User: What is the target?

Reply: It is TsaE, a tRNA threonylcarbamoyladenosine biosynthesis protein from unclassified Rickettsiales.

User: The binder is an antibody Fv, with HC and LC each numbered sequentially. Where does it sit?

Target: MNIINYYNIWIIYKKMKDEFKIYLPSLDVTKNFASKLAKISNKSLFISLRGKLGSGKTTFSRFFINSLSNKKIKVSSPTFPLVNIYEMSSVTIWHYDLYRLKKKSEVYALDFDIALNDIVLVEWPEIIESILPTNRIDIKFDEDKDSNLFMEIKILGNEEMKGYFGLNE

Starting binder: VH: EVKLEESGGGLVQPGGSLKLSCAASGFTFNDYVMSWVRQTPDKRLELVAATLVILNLKYYPDSVKGRFTISRDRAKNTLYLQMSSLKSEDTAMYYCTRLVQEGPGAFDYWGQGTLVTVSA VL: DIVMTQSQKFMSTSVGDRVTVTCKASQNVRSFLAWYQQKPGQSPKGLIYSASNRLSGVPDRFIGSGSGTDFTLTISNVQSGDLAEYFCQQLASNPPTFGAGTKLELK

Backbone model:
Amino acid sequence: MNIINYYNIWIIYKKMKDEFKIYLPSLDVTKNFASKLAKISNKSLFISLRGKLGSGKTTFSRFFINSLSNKKIKVSSPTFPLVNIYEMSSVTIWHYDLYRLKKKSEVYALDFDIALNDIVLVEWPEIIESILPTNRIDIKFDEDKDSNLFMEIKILGNEEMKGYFGLNE
Amino acid sequence: EVKLEESGGGLVQPGGSLKLSCAASGFTFNDYVMSWVRQTPDKRLELVAATLVILNLKYYPDSVKGRFTISRDRAKNTLYLQMSSLKSEDTAMYYCTRLVQEGPGAFDYWGQGTLVTVSA
Amino acid sequence: DIVMTQSQKFMSTSVGDRVTVTCKASQNVRSFLAWYQQKPGQSPKGLIYSASNRLSGVPDRFIGSGSGTDFTLTISNVQSGDLAEYFCQQLASNPPTFGAGTKLELK
């Protein structure tokens, strides 16, 4: 399977400092972006995932996690356990779903402070907004006025990552 | 006012090469997806190259992949199409066009076109 | 590849009429559909994006509609300047294929 053939040309961006937008006419676009982002990550990366129920957050997480695995992994939604951990050969991925979290402080019982040394994917990050690391990627799944699905991507504090996406201009 | 002006077309033998240029003005060139669309003598339209804004990504359909190269000179606001290993089926009017930055988009402005004829 | 079918190659009309151009996609393209106008001897220009939204400068008598696989461009109160060829294009999947066109002619 040729990775180059997965890129969709329908990337429309709003160049306001650190952000851009990707329209999602198919899951192939979501897969291609998630895989690219995973491959340019290193031992630590923090990604927040926002959007309505069923908007694509868990699907993105599955593509991301599987792109770093030598074997196909069943990626279950962490809605009930609140976190699933994936230990790969060179990296560890923490996949949080905080929809059911009651208090911000409870996230530390899920080893959030330890997770920050690794790759973190957080669905429903709003309850912990005040403790999100300053170096992170925020992804919001949304719809435009015509119900066209898109991802809005904001890169915070990570100048190397901004350079990789051509945002340092 | 948006202007796109193609040049570099002409008559070329099969197997030959040609470089098309498109001078762009009236908009922030580096912020737009730019493309080349050709119209064959039977009036069919085909996108043959596009350059995306992020990741320096480029798209080519299988009909031209490996033979055509799109590029842009961001300082000169100029889009290029380097064509090689040309075939008779590449005979067409070649248009430079841009993708509007609203929703999923459409190619809103097209240049006047430059004719490429591949003939023995 | 997604095949875009414009079943009528030619349509005859009169000034003041209402005409409907159809376009069918071989697969679901949601609202990722554009329309173009090409007058004789001229370059194409954009008319409609996202199935139903007019581009700047396009008169409101041009009405795009549809989603999924079935799309229409309706031109109300046809004027002589509307006599052109109309192409649809899907932008949902690579390659972003065009229909073969529908030529609108005056009776």
């Amino acid at each position: 399977m040729n990775i180059i053939n997965y890129y969709n040309i329908w990337i429309i961006y709003k160049k306001m400092k650190d952000e851009f937008k990707i329209y999602l006419p198919s899951l192939d676009v979501t897969k291609n972006f998630a895989s690219k982002l995973a491959k340019i990550s290193n031992k630590s990366l923090f990604i927040s995932l926002r959007g309505k129920l069923g908007s694509g957050k868990t699907t993105f997480s599955r593509f991301f996690i599987n792109s770093l695995s030598n074997k196909k992994i069943k990626v279950s939604s962490p809605t009930f356990p609140l976190v699933n951990i994936y230990e790969m050969s060179s990296v560890t991925i923490w996949h949080y779903d905080l929809y059911r979290l009651k208090k911000k402080s409870e996230v530390y019982a899920l080893d959030f402070d330890i997770a920050l040394n690794d790759i973190v994917l957080v669905e429903w990050p709003e309850i912990i907004e005040s403790i999100l690391p300053t170096n992170r990627i925020d992804i919001k799944f949304d719809e435009d006025k015509d119900s066209n699905l898109f991802m809005e991507i904001k890169i915070l504090g990570n100048e190397e990552m901004k350079g990789y996406f051509g945002l340092n201009e | 006012e948006v202007k796109l002006e193609e040049s570099g077309g002409g008559l070329v033998q099969p197997g030959g090469s040609l470089k098309l240029s498109c001078a762009a003005s009236g908009f922030t060139f580096n912020d737009y997806v730019m493309s080349w669309v050709r119209q064959t003598p039977d009036k069919r339209l085909e996108l043959v190259a596009a350059t995306l804004v992020i990741l320096n990504l480029k798209y080519y359909p299988d009909s031209v992949k490996g033979r055509f190269t799109i590029s842009r000179d961001r300082a000169k606001n100029t889009l290029y199409l380097q064509m090689s290993s040309l075939k008779s089926e590449d005979t067409a009017m070649y248009y430079c066009t841009r993708l509007v930055q609203e929703g999923p988009g459409a190619f809103d402005y097209w240049g006047q076109g430059t004719l490429v004829t591949v003939s023995a | 590849d997604i095949v875009m079918t414009q079943s009528q190659k030619f349509m005859s009309t009169s000034v003041g009429d209402r005409v409907t151009v159809t376009c069918k996609a071989s697969q679901n393209v949601r609202s990722f559909l554009a329309w173009y106008q090409q007058k004789p001897g001229q370059s194409p220009k954009g008319l409609i994006y996202s199935a139903s939204n007019r581009l700047s400068g396009v008169p409101d008598r041009f009405i795009g509609s549809g989603s999924g696989t079935d799309f229409t461009l309706t031109i109300s109160n046809v004027q002589s300047g509307d006599l052109a060829e109309y192409f649809c294009q899907q932008l949902a999947s690579n390659p972003p294929t065009f229909g073969a066109g529908t030529k609108l002619e005056l009776k």

Reply: It covers an N-terminal helix, neighbouring strands and loops, and residues near the C-terminus. Binder residues carry HC or LC here; the rest are the target's. All structures and binding changes are computed, not measured.

User: Could HC D31S + HC Y59V cost the binder some grip?

Reply: Yes, the predicted grip loosens, so the start remains the running best. HC S31 in CDR-H1 gains contact with K14, and HC V59 in CDR-H2 packs against I9, which the tyrosine only grazed. HC P104 loses N148, but the contacts offer no clear explanation.

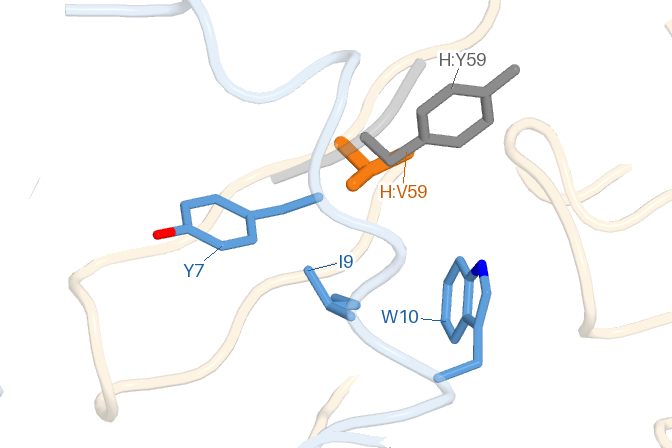
HC Y59V near target Y7, I9 and W10, with the old side chain gray, the new one orange and the target blue. Dashes in these pictures mark polar contacts in a single prediction; a bond that most other predictions lack is treated as absent in the text.

User: What's the likely effect of HC N30W + HC V33Y + LC F32V?

Reply: Likely a large loss in binding, with no reliable placement on the target. Originally HC N30 makes no steady contact, HC V33 brushes I9, and LC F32 rests on Y23 and P25. Shrinking that ring may remove useful packing, or the new aromatics may crowd CDR-H1.

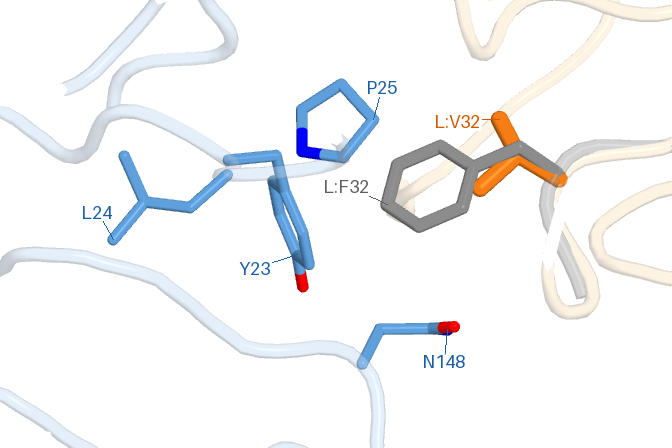
LC F32V overlaid on the earlier pose, beside target Y23, P25 and N148.

User: After HC P104V + LC S31D + LC Y49H, does binding go down?

Reply: Yes, predicted binding drops sharply, and the pose is again uncertain. HC P104 in CDR-H3 originally meets Y23 and N148, while LC S31 and LC Y49 skim N148 and K145. Losing proline may loosen the loop, and the aspartate may repel D146.

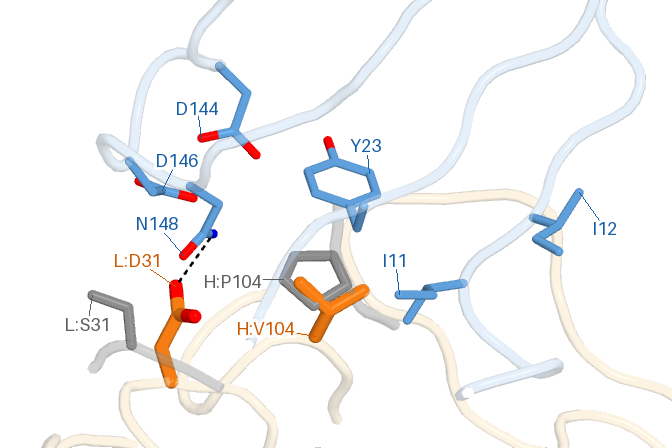
HC P104V + LC S31D, with target Y23, D144, D146 and N148.

User: What would you anticipate from HC Q101N + LC L91F?

Reply: A predicted improvement, making this the running best. LC F91 in CDR-L3 keeps leucine's contact with W10, plausibly a good match between rings, and adds a backbone hydrogen bond to N8. HC N101 lightly touches K14 as well as Y13. Either mutation could be responsible.

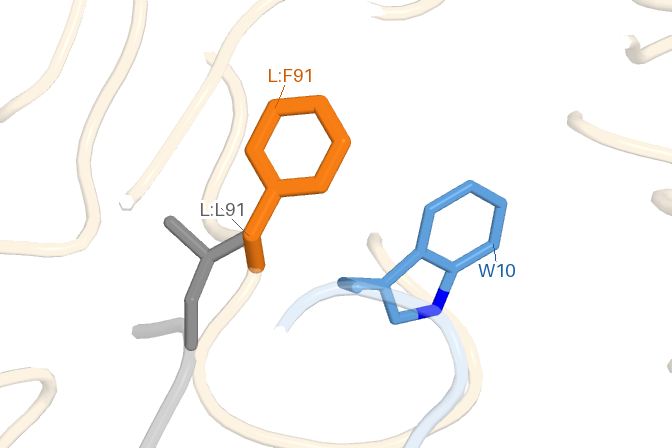
LC L91F beside target W10.

User: How does HC V33T + HC N56K + LC S31T fare against the running best?

Reply: It fares better in the prediction, and all three carry forward. HC T33 retains I9 but loses W10, and LC T31 preserves serine's hydrogen bond to N148. Lysine's length lets HC K56 brush G163, Y164 and G166, where asparagine had no steady contact. These small shifts single out no cause.

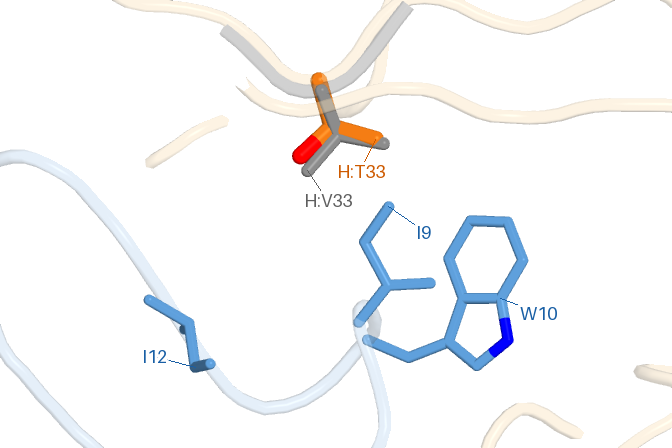
HC V33T with target I9, W10 and I12.

User: How would HC Y59R + HC G103S + HC F107I change engagement?

Reply: It greatly weakens predicted engagement. HC R59 trades light contact with I9 and W10 for hydrogen bonds to the I4 and Y7 backbone. HC I107 still meets W10, but HC A50 and LC N94 lose it. HC S103 lacks glycine's backbone hydrogen bond to Y13, perhaps because that loop shape needs glycine's flexibility.

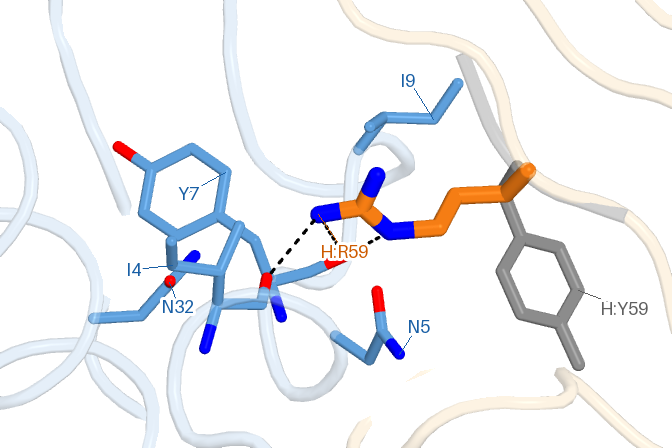
HC Y59R near target I4, N5, Y7 and I9, with the old binder overlaid on the new pose.

User: Could HC Y59L + LC S50M + LC F91Y loosen the grip?

Reply: Yes, the modelled grip loosens greatly. HC L59 packs more closely on I9 and W10, LC Y91 stays on W10, and LC M50 skims D144 and N148 besides D146. However, HC D31, HC T33 and HC V53 lose K14, I9 and G166, respectively, suggesting a shifted fit.

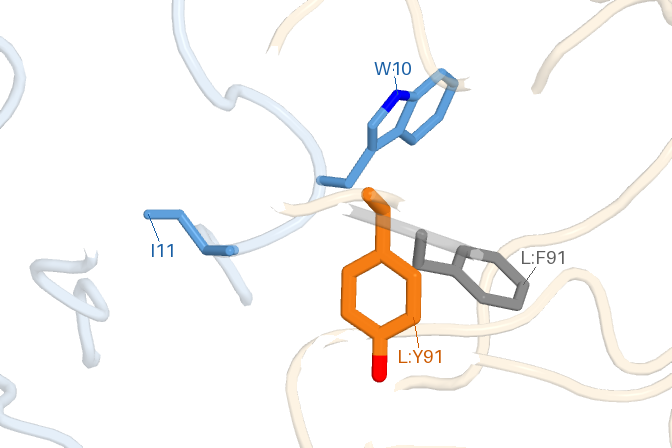
LC F91Y beside target W10 and I11.

User: What's the likely effect of HC V100S + LC P96A?

Reply: Likely no real change in binding, so neither is kept. HC S100 grazes Y13 as valine does, and LC A96 still meets W10, suggesting that a small nonpolar group suffices there.

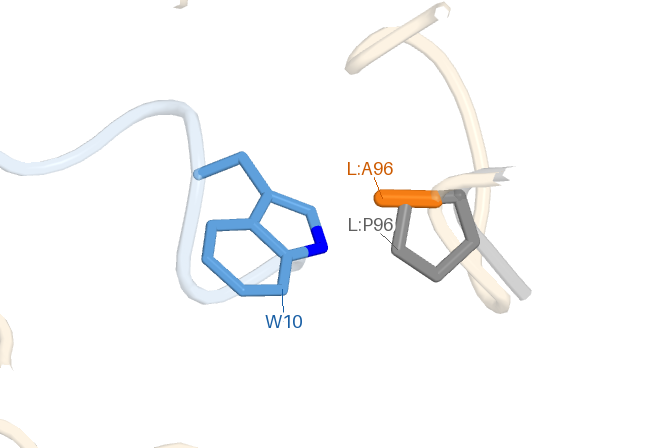
LC P96A beside target W10.

User: Does binding go down after HC I54L + HC K58T?

Reply: No, predicted binding stays level, and the running best stands. HC L54 in CDR-H2 adds I12 to isoleucine's partners K14, F20 and L167. HC T58 gives up a faint touch on I9, and HC V53 loses G166.

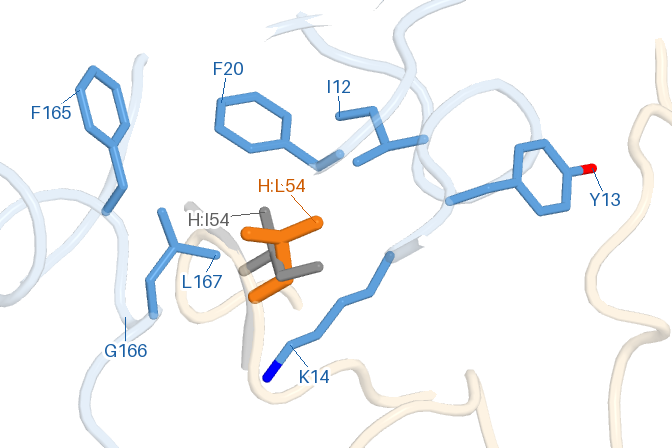
HC I54L among target I12, K14, F20 and L167.

User: What would you expect from HC F29L + HC I54L + LC P96A?

Reply: A computed improvement, and a new running best. HC L54 again adds I12, LC A96 keeps W10, and HC N101 gains a backbone hydrogen bond to K15. Neither residue at HC 29 steadily touches the target. Since the other two mutations appear in neutral mutants, HC F29L may help indirectly, or the combination may matter.

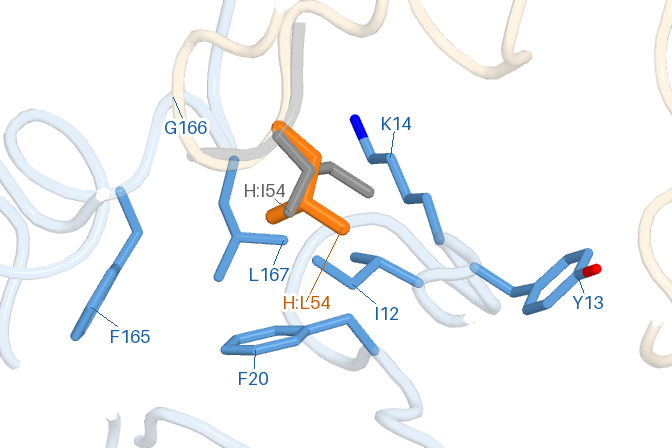
HC I54L with target I12, K14, F20 and L167.

User: How does HC L55F + LC F91L compare?

Reply: It fares far worse in the model. HC F55 keeps the backbone hydrogen bond with F165 but exchanges I3 and I12 for Y7, F33, K36 and I40. LC L91 still meets W10. Contacts with K14 and K15 are lost, so the bulkier ring may displace the heavy-chain loops.

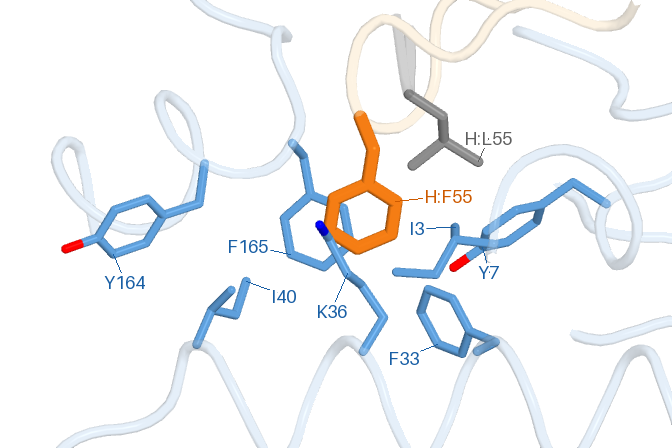
HC L55F among target Y7, F33, K36, I40 and F165.

User: How would HC L57I + LC F91L + LC A92Y change engagement?

Reply: Predicted engagement is about unchanged, so none carries forward. HC I57 keeps I9, LC L91 keeps W10, and LC Y92 retains the backbone bond to N8 while reaching P25. HC L99 loses W10. With LC F91L tolerated here, HC L55F is the likelier cause of the previous drop.

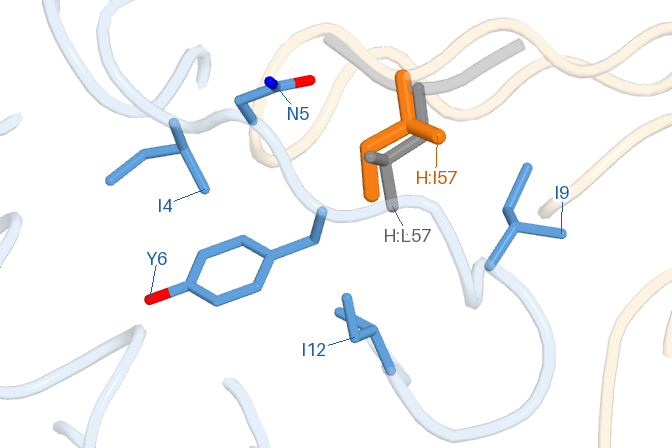
HC L57I near target I4, I9 and I12.

User: Could HC K56N + HC K58I cost some grip?

Reply: No, the modelled grip stays about as before, and the running best stands. HC N56 loses lysine's hydrogen bond to the Y164 backbone, so that bond seems dispensable. HC 58 has no steady contact either way.

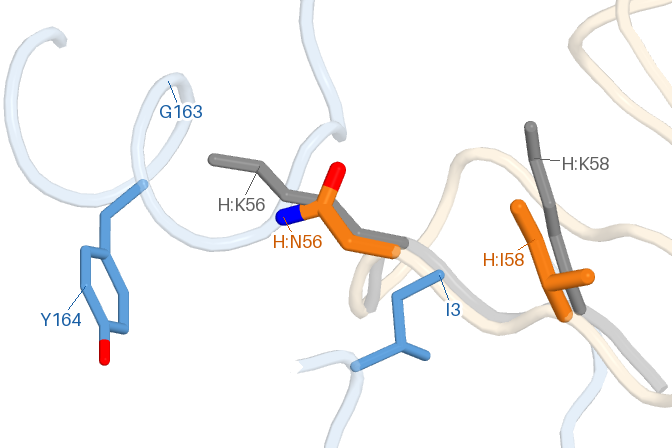
HC K56N + HC K58I with target I3, G163 and Y164.

User: What's the likely effect of HC G105D + LC S50A?

Reply: Likely a loss in binding. Glycine's backbone hydrogen bond to Y13 gives way to packing and a hydrogen bond from HC D105, while HC L99 loses Y13 and HC A50 loses I9. LC A50 skims D146 much as serine does, so crowding in CDR-H3 is a plausible cause.

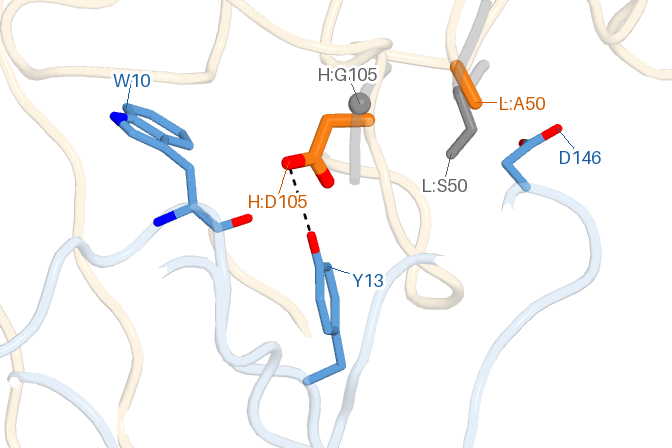
HC G105D + LC S50A with target W10, Y13 and D146.

User: Which design is best overall?

Reply: The one carrying HC F29L + HC V33T + HC I54L + HC N56K + HC Q101N + LC S31T + LC L91F + LC P96A. Its predicted binding far exceeds the start's, with a confidently modelled interface.

Final binder: VH: EVKLEESGGGLVQPGGSLKLSCAASGFTLNDYTMSWVRQTPDKRLELVAATLVLLKLKYYPDSVKGRFTISRDRAKNTLYLQMSSLKSEDTAMYYCTRLVNEGPGAFDYWGQGTLVTVSA VL: DIVMTQSQKFMSTSVGDRVTVTCKASQNVRTFLAWYQQKPGQSPKGLIYSASNRLSGVPDRFIGSGSGTDFTLTISNVQSGDLAEYFCQQFASNPATFGAGTKLELK

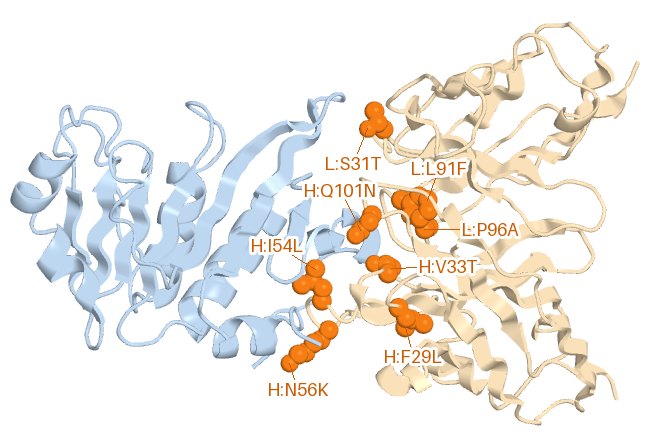
The final complex, with the target pale blue, the binder pale orange and the changed side chains as orange spheres.

User: What does this target want from a binder?

Reply: The predictions favor a nonpolar surround for W10, from HC L47, HC L99, HC F107, LC F91 and LC A96. They favor aliphatic side chains at HC 52, 54, 55 and 57 against I9, I12, F20 and F165. HC G103 and HC G105 bond to Y13 through their backbones, while HC P104 covers Y23. At the polar rim, acidic HC D31 and HC E102 pair with K14 and K15, and LC T31 hydrogen-bonds to N148.

They disfavor an aromatic at HC 55 and replacing HC Y59, LC F32 or HC 103–105, though each was changed only alongside other mutations. Extra contacts often accompany weaker predicted binding when the existing fit is disturbed.